# Substitutions in a minibinder against a bacterial MBL fold metallo-hydrolase

The target is a bacterial MBL fold metallo-hydrolase: MKEAKNRKLLELHLGPIRTNCYLMIRTDKKEALIIDPGDGAAAVAAKLTEEGVTPKAILLTHGHRDHIGAVPELRKHYGIPVYVGEADQEMLGSADKNLSSGLFGETFTMQADKLLKDGDQLELAGFSIRVFHTPGHTPGGCCFYFPEEKVLFSGDTLFCGSVGRTDFPGGSGSALRTSVRRLLKELPGDTEVYPGHEGDTSIEQERRWNPYA

The starting minibinder is: SMTQKELYEYFAKQMKNLVKLLKKMGYLDKSKTVKQERKEFMKWYKENKDTVDPEEVRKEFRRYFGYM

Every structure and binding outcome here comes from computational prediction, not from measurement.

## L21S+K24N+M68Q

Problem: Does L21S+K24N+M68Q improve predicted binding?

Solution: No, it makes it far worse. S21 hydrogen-bonds to target D96 but gives up leucine's packing there and on L99, while N24 loses the D96 salt bridge. Q68 leaves the target's hydrophobic L103, F104 and F168 for its V163–T166 stretch. The starting design remains the parent sequence.

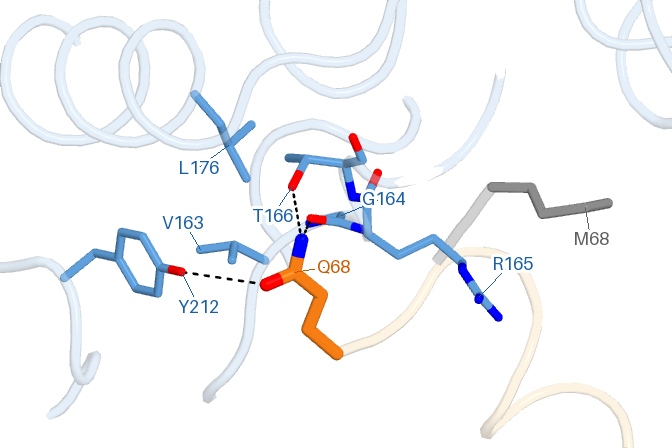
M68Q near target V163–T166, with the old side chain gray, the new one orange and target residues blue. The close-ups each come from a single predicted structure, whose polar contacts are dashed; the description keeps to bonds found in a majority of the models.

## E60Q+F65M+Y67M

Problem: What's the likely effect of E60Q+F65M+Y67M?

Solution: A predicted gain in binding. Flexible M67 keeps tyrosine's contact with target F159 and adds H197 and E198, which may help. Position 65 trades packing against target F168 for a backbone hydrogen bond to R165; position 60 has no lasting contact either way. This variant becomes the parent sequence.

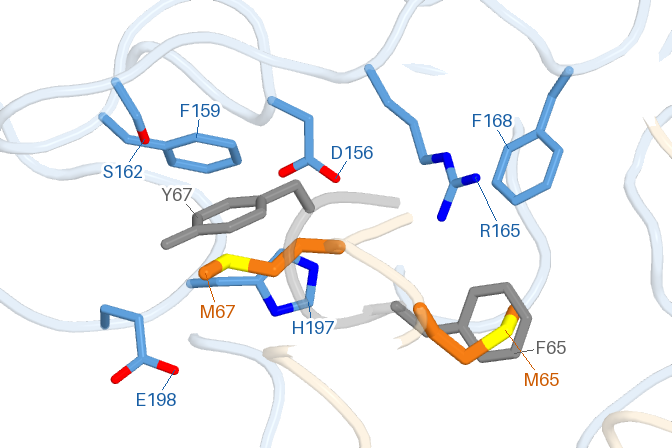
Y67M and F65M near target F159, R165, F168, H197 and E198.

## E37D+R62E

Problem: Does E37D+R62E undermine what the parent sequence does well?

Solution: Yes, predicted binding falls sharply, and the binder cannot be placed reliably. E37 and R62 in the parent sequence form salt bridges with target R165 and E198, respectively. Shortening one and reversing the other's charge plausibly breaks both.

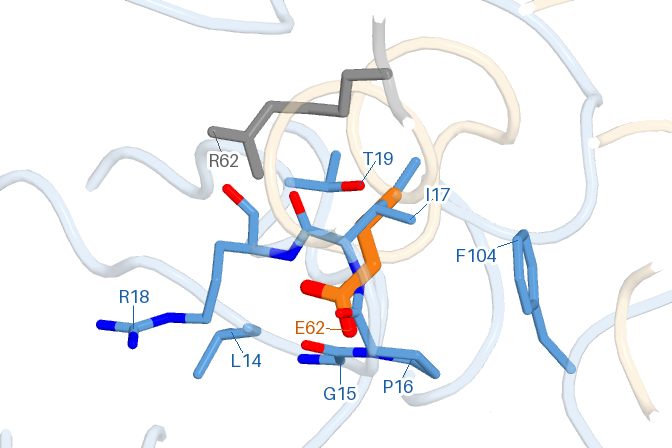
R62E overlaid on the parent sequence's pose, near target P16, I17 and R18.

## R58L+F61D+M68Y

Problem: Is R58L+F61D+M68Y an upgrade or a downgrade for binding?

Solution: A large predicted downgrade, with no dependable pose. L58 cannot reproduce arginine's hydrogen bond to the target's P16 backbone, and D61 puts charge where phenylalanine meets hydrophobic target I17 and F104. Y68 may also fit methionine's space poorly.

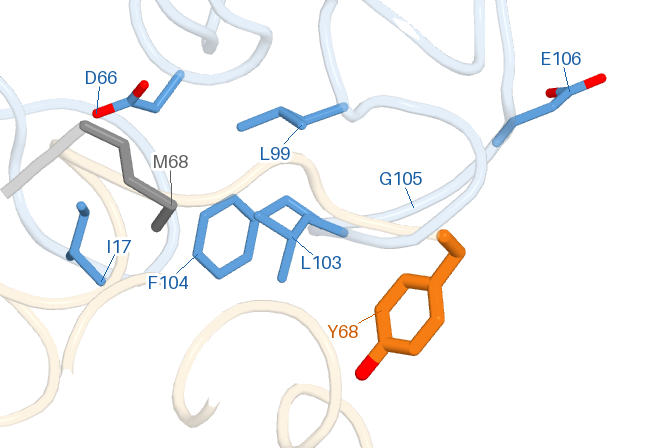
M68Y overlaid on the parent sequence's pose, near target D66, L103 and F104.

## Q14W+M68H

Problem: Suppose someone swaps in Q14W+M68H. Is that an upgrade?

Solution: Yes, a predicted upgrade. W14 gives up a hydrogen bond to the target's F104 backbone but lays its ring against both L103 and F104. H68 leaves that patch, and its backbone bonds to target S162. Neither substitution is tested alone here; both enter the parent sequence.

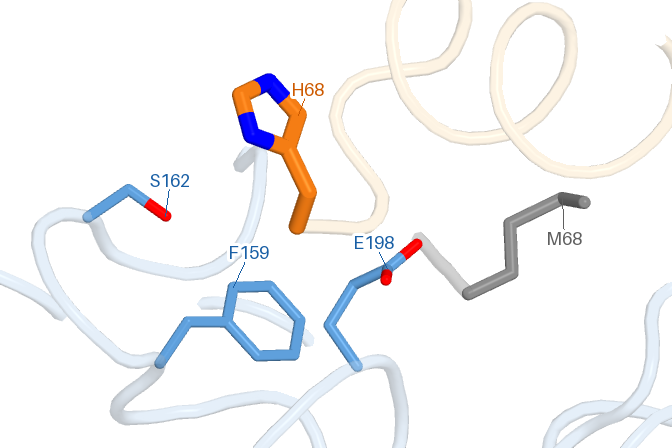
M68H near target F159, S162 and E198.

## V34E+R62L+H68Q

Problem: Does V34E+R62L+H68Q improve predicted binding?

Solution: No, it becomes much worse, and no trustworthy pose emerges. L62 can supply neither arginine's salt bridge to target E198 nor its hydrogen bond to I17. E34 adds charge near target F168, another possible cost. The role of binder Q68 is unclear.

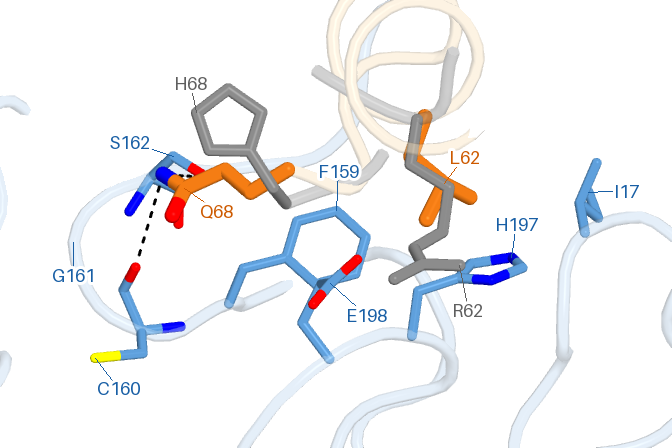
R62L and H68Q near target I17, S162 and E198.

## L18S+K59M+R62K

Problem: What is L18S+K59M+R62K likely to do?

Solution: A large loss in binding is expected. The binder shifts, and small, polar S18 loses leucine's contacts with target L103 and F168. K62 still pairs with target E198 but releases I17, suggesting that arginine offers more than charge. Position 59 has little contact to lose.

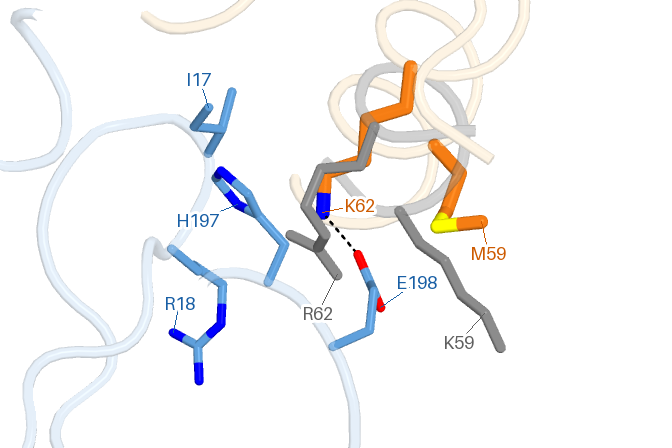
R62K and K59M near target I17 and E198.

## Y10I+W14I+M25Y

Problem: Does Y10I+W14I+M25Y undermine the parent sequence?

Solution: Yes, modelled binding weakens. Both isoleucines retain their predecessors' partners, but Y25 touches only target P169, whereas flexible methionine also reaches D96 and K97. Binder N17, L21 and L22 lose contacts too, suggesting a less snug first helix.

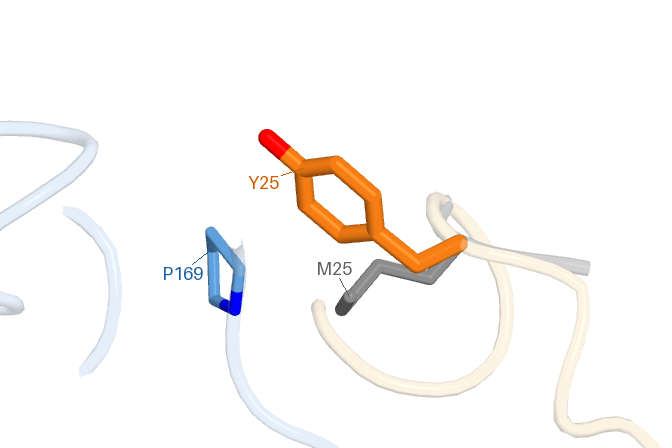
M25Y beside target P169.

## L18I+Y27V+R62F

Problem: For binding, is L18I+Y27V+R62F a step up or down?

Solution: A big predicted step down. I18 exchanges target L103 and F168 for L99, and the shorter V27 no longer reaches target P169. F62 rests against target F159, H197 and E198, but its ring cannot provide arginine's salt bridge or hydrogen bond.

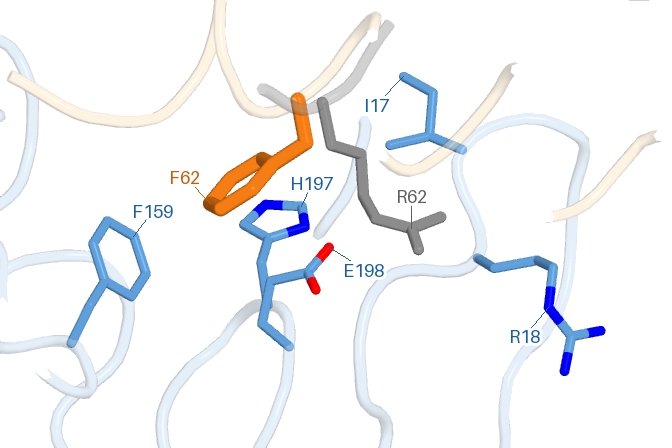
R62F near target I17, F159, H197 and E198.

## F11W+M25R+H68T

Problem: Would swapping in F11W+M25R+H68T be an upgrade?

Solution: No, a predicted downgrade. In a shifted pose, R25 hydrogen-bonds to the target backbone at D167 and F168 but abandons D96 and K97. W11 keeps target I17 while losing P16, and T68 loses the bond to target S162. The new contacts apparently fail to compensate.

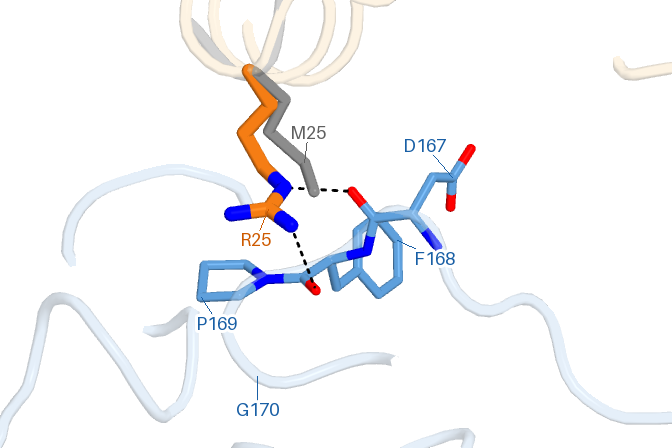
M25R near target D167, F168 and P169.

## F11Y+E55Q+M67Y

Problem: Does F11Y+E55Q+M67Y strengthen modelled binding?

Solution: No, it weakens it greatly. Y11 replaces packing against target P16 and I17 with a hydrogen bond to the P16 backbone. Binder Y67 and R62 also lack the earlier packing on target I17, so uncovering that hydrophobic residue may be the cost. Position 55 loses only a glancing contact.

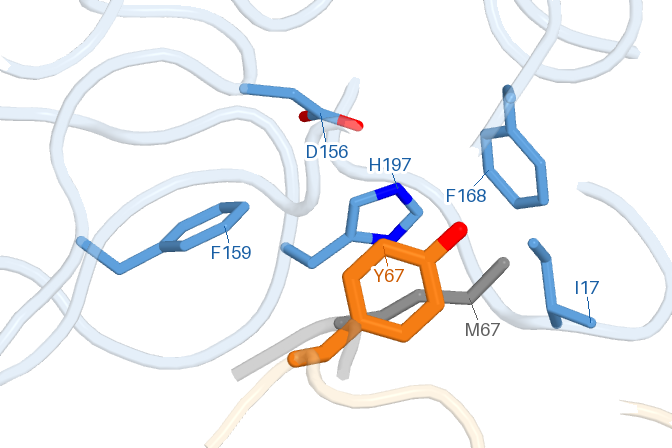
M67Y near target I17, F159 and H197.

## L22E+K30M+M65D

Problem: What's the likely effect of L22E+K30M+M65D?

Solution: A severe predicted loss, leaving the binder's placement uncertain. E22 introduces charge where leucine meets target P169, M30 removes a positive charge beside target D167, and D65 adds another acid. This partly hydrophobic target loop may tolerate the extra negative charge poorly.

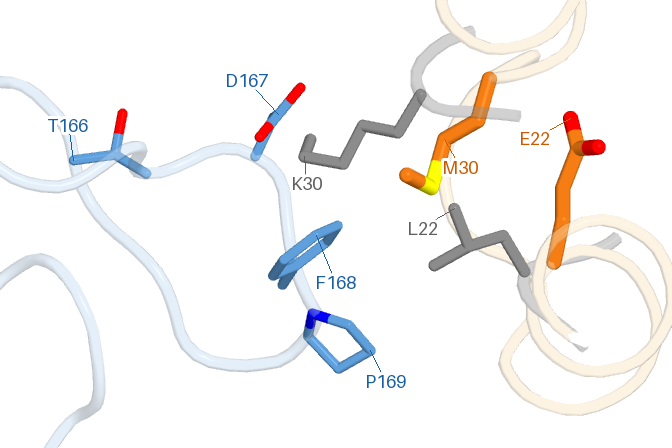
K30M and L22E overlaid on the parent sequence's pose, near target D167, F168 and P169.

## W14Q+L18M+K30A

Problem: Does W14Q+L18M+K30A undercut the parent sequence?

Solution: No, it builds on it, with better predicted binding. M18 spans target L99, L103 and F168, possibly filling that hydrophobic patch better. Q14 regains its hydrogen bond to the target's F104 backbone, and A30 still touches target D167. Binder L22 and V34 now pack against target F168. All three substitutions join the parent sequence.

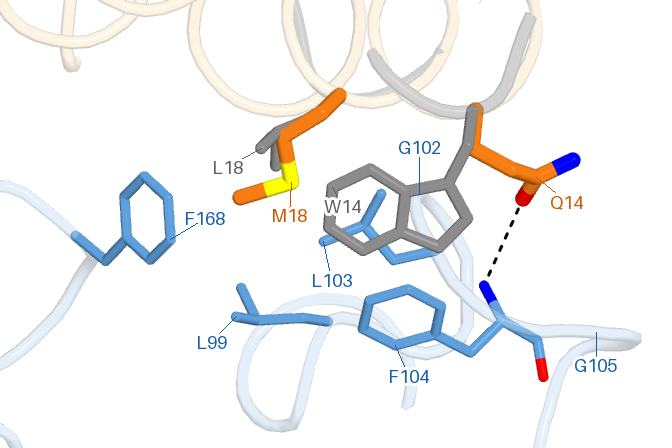
L18M and W14Q near target L99, L103, F104 and F168.

## A30N+M67Y+H68M

Problem: Is A30N+M67Y+H68M an upgrade or a downgrade?

Solution: A predicted downgrade. N30 adds a hydrogen bond to target D167, Y67 adds one to target E198, and M68 returns to target L103, F104 and F168. Losses may outweigh these gains: position 67 releases target I17, and binder L22 and V34 release target F168.

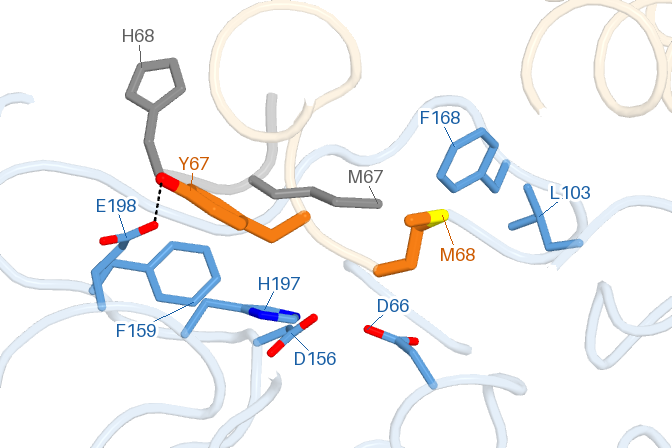
H68M and M67Y near target L103, F159, F168 and E198.

## D29E+M67G+H68M

Problem: Suppose D29E+M67G+H68M goes in. Is that an upgrade?

Solution: No, the prediction is more of a wash. G67 has no side chain to pack against target I17 and H197. M68 may compensate by covering target L103, F104 and F168 and hydrogen-bonding through its backbone. Position 29 stays out of contact, and the parent sequence is unchanged.

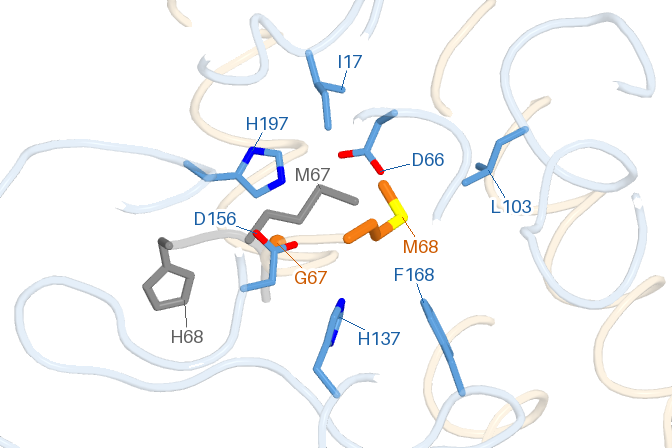
H68M and M67G near target I17, L103, F168 and H197.

## F11I+R62V+H68Y

Problem: Does F11I+R62V+H68Y improve computed binding?

Solution: No, it makes it worse. I11 loses target P16 and I17, while V62 touches target E198 without a salt bridge and misses I17. Both are probably too short. Y68 swaps the bond to target S162 for packing against F159.

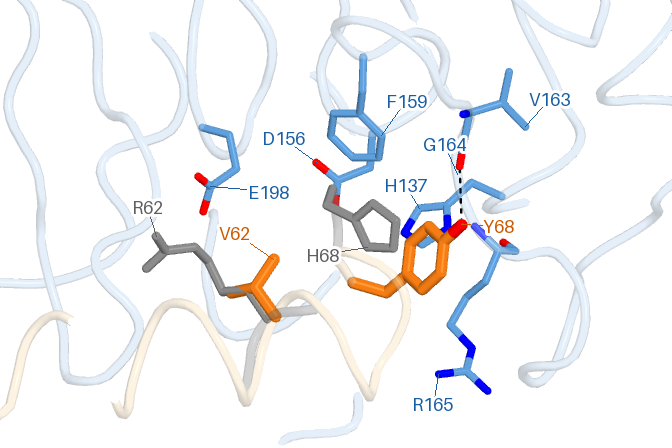
H68Y and R62V near target F159 and E198.

## T33D+R58S

Problem: What is T33D+R58S likely to do?

Solution: No real change in binding is predicted. S58 preserves the hydrogen bond to the target's P16 backbone, shedding both packing and possible repulsion at target R18. D33 brings like charge near target D167. These effects may cancel, and neither substitution is kept.

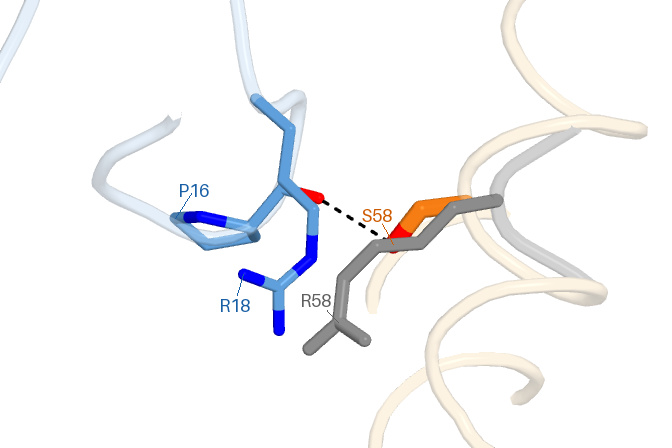
R58S near target P16 and R18.

## M18Q+L22I+F61I

Problem: Does M18Q+L22I+F61I undermine the parent sequence?

Solution: Yes, predicted binding drops steeply. Polar Q18 hydrogen-bonds to the target's L103 backbone but loses L99 and F168. I22 also loses target F168, I61 loses target F104, and binder K24's salt bridge disappears. Thinner hydrophobic coverage is a plausible cause.

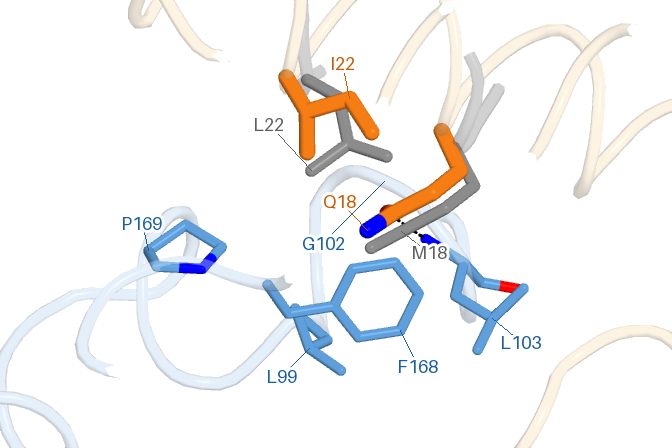
M18Q and L22I near target L99, L103, F168 and P169.

## The resulting design and what the predictions favor

The best design is the W14Q+L18M+K30A variant, which differs from the start by L18M+K30A+E60Q+F65M+Y67M+M68H. It has a confidently modelled interface and far better predicted binding than the start.

Its sequence is: SMTQKELYEYFAKQMKNMVKLLKKMGYLDASKTVKQERKEFMKWYKENKDTVDPEEVRKQFRRYMGMH

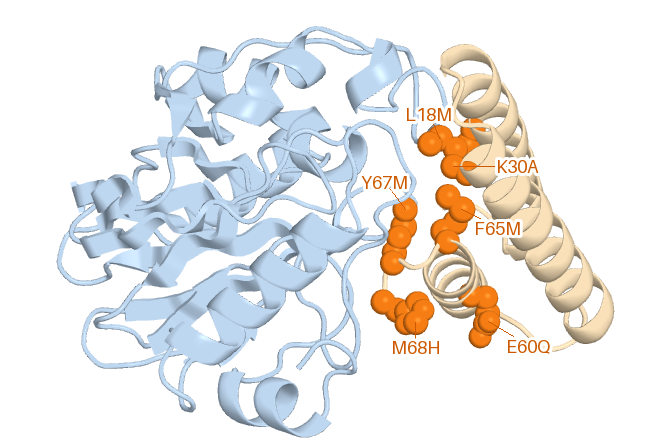
The final complex, with the target pale blue, the binder pale orange and side chains that differ from the start as orange spheres.

Because substitutions come in groups, single-position preferences are inferences. The predictions favor hydrophobic binder residues M18, L21, L22 and M25 across target L99, L103, F168 and P169, with M25 also reaching target D96 and K97. They favor covering target I17 with phenylalanines at binder positions 11 and 61, supported by M67.

The favored polar anchors are binder K24 with target D96, binder E37 with target R165, and especially binder R62 with target E198 and the I17 backbone. Binder positions 14, 30 and 58 appear more tolerant, and the tail fares similarly with M67 and H68 or with G67 and M68.

The predictions argue against replacing binder R62, putting polar residues at 18 or 21, adding acids at 22 or 61, or using tyrosine at 67. Above all, they disfavor giving up broad hydrophobic packing for a few new hydrogen bonds.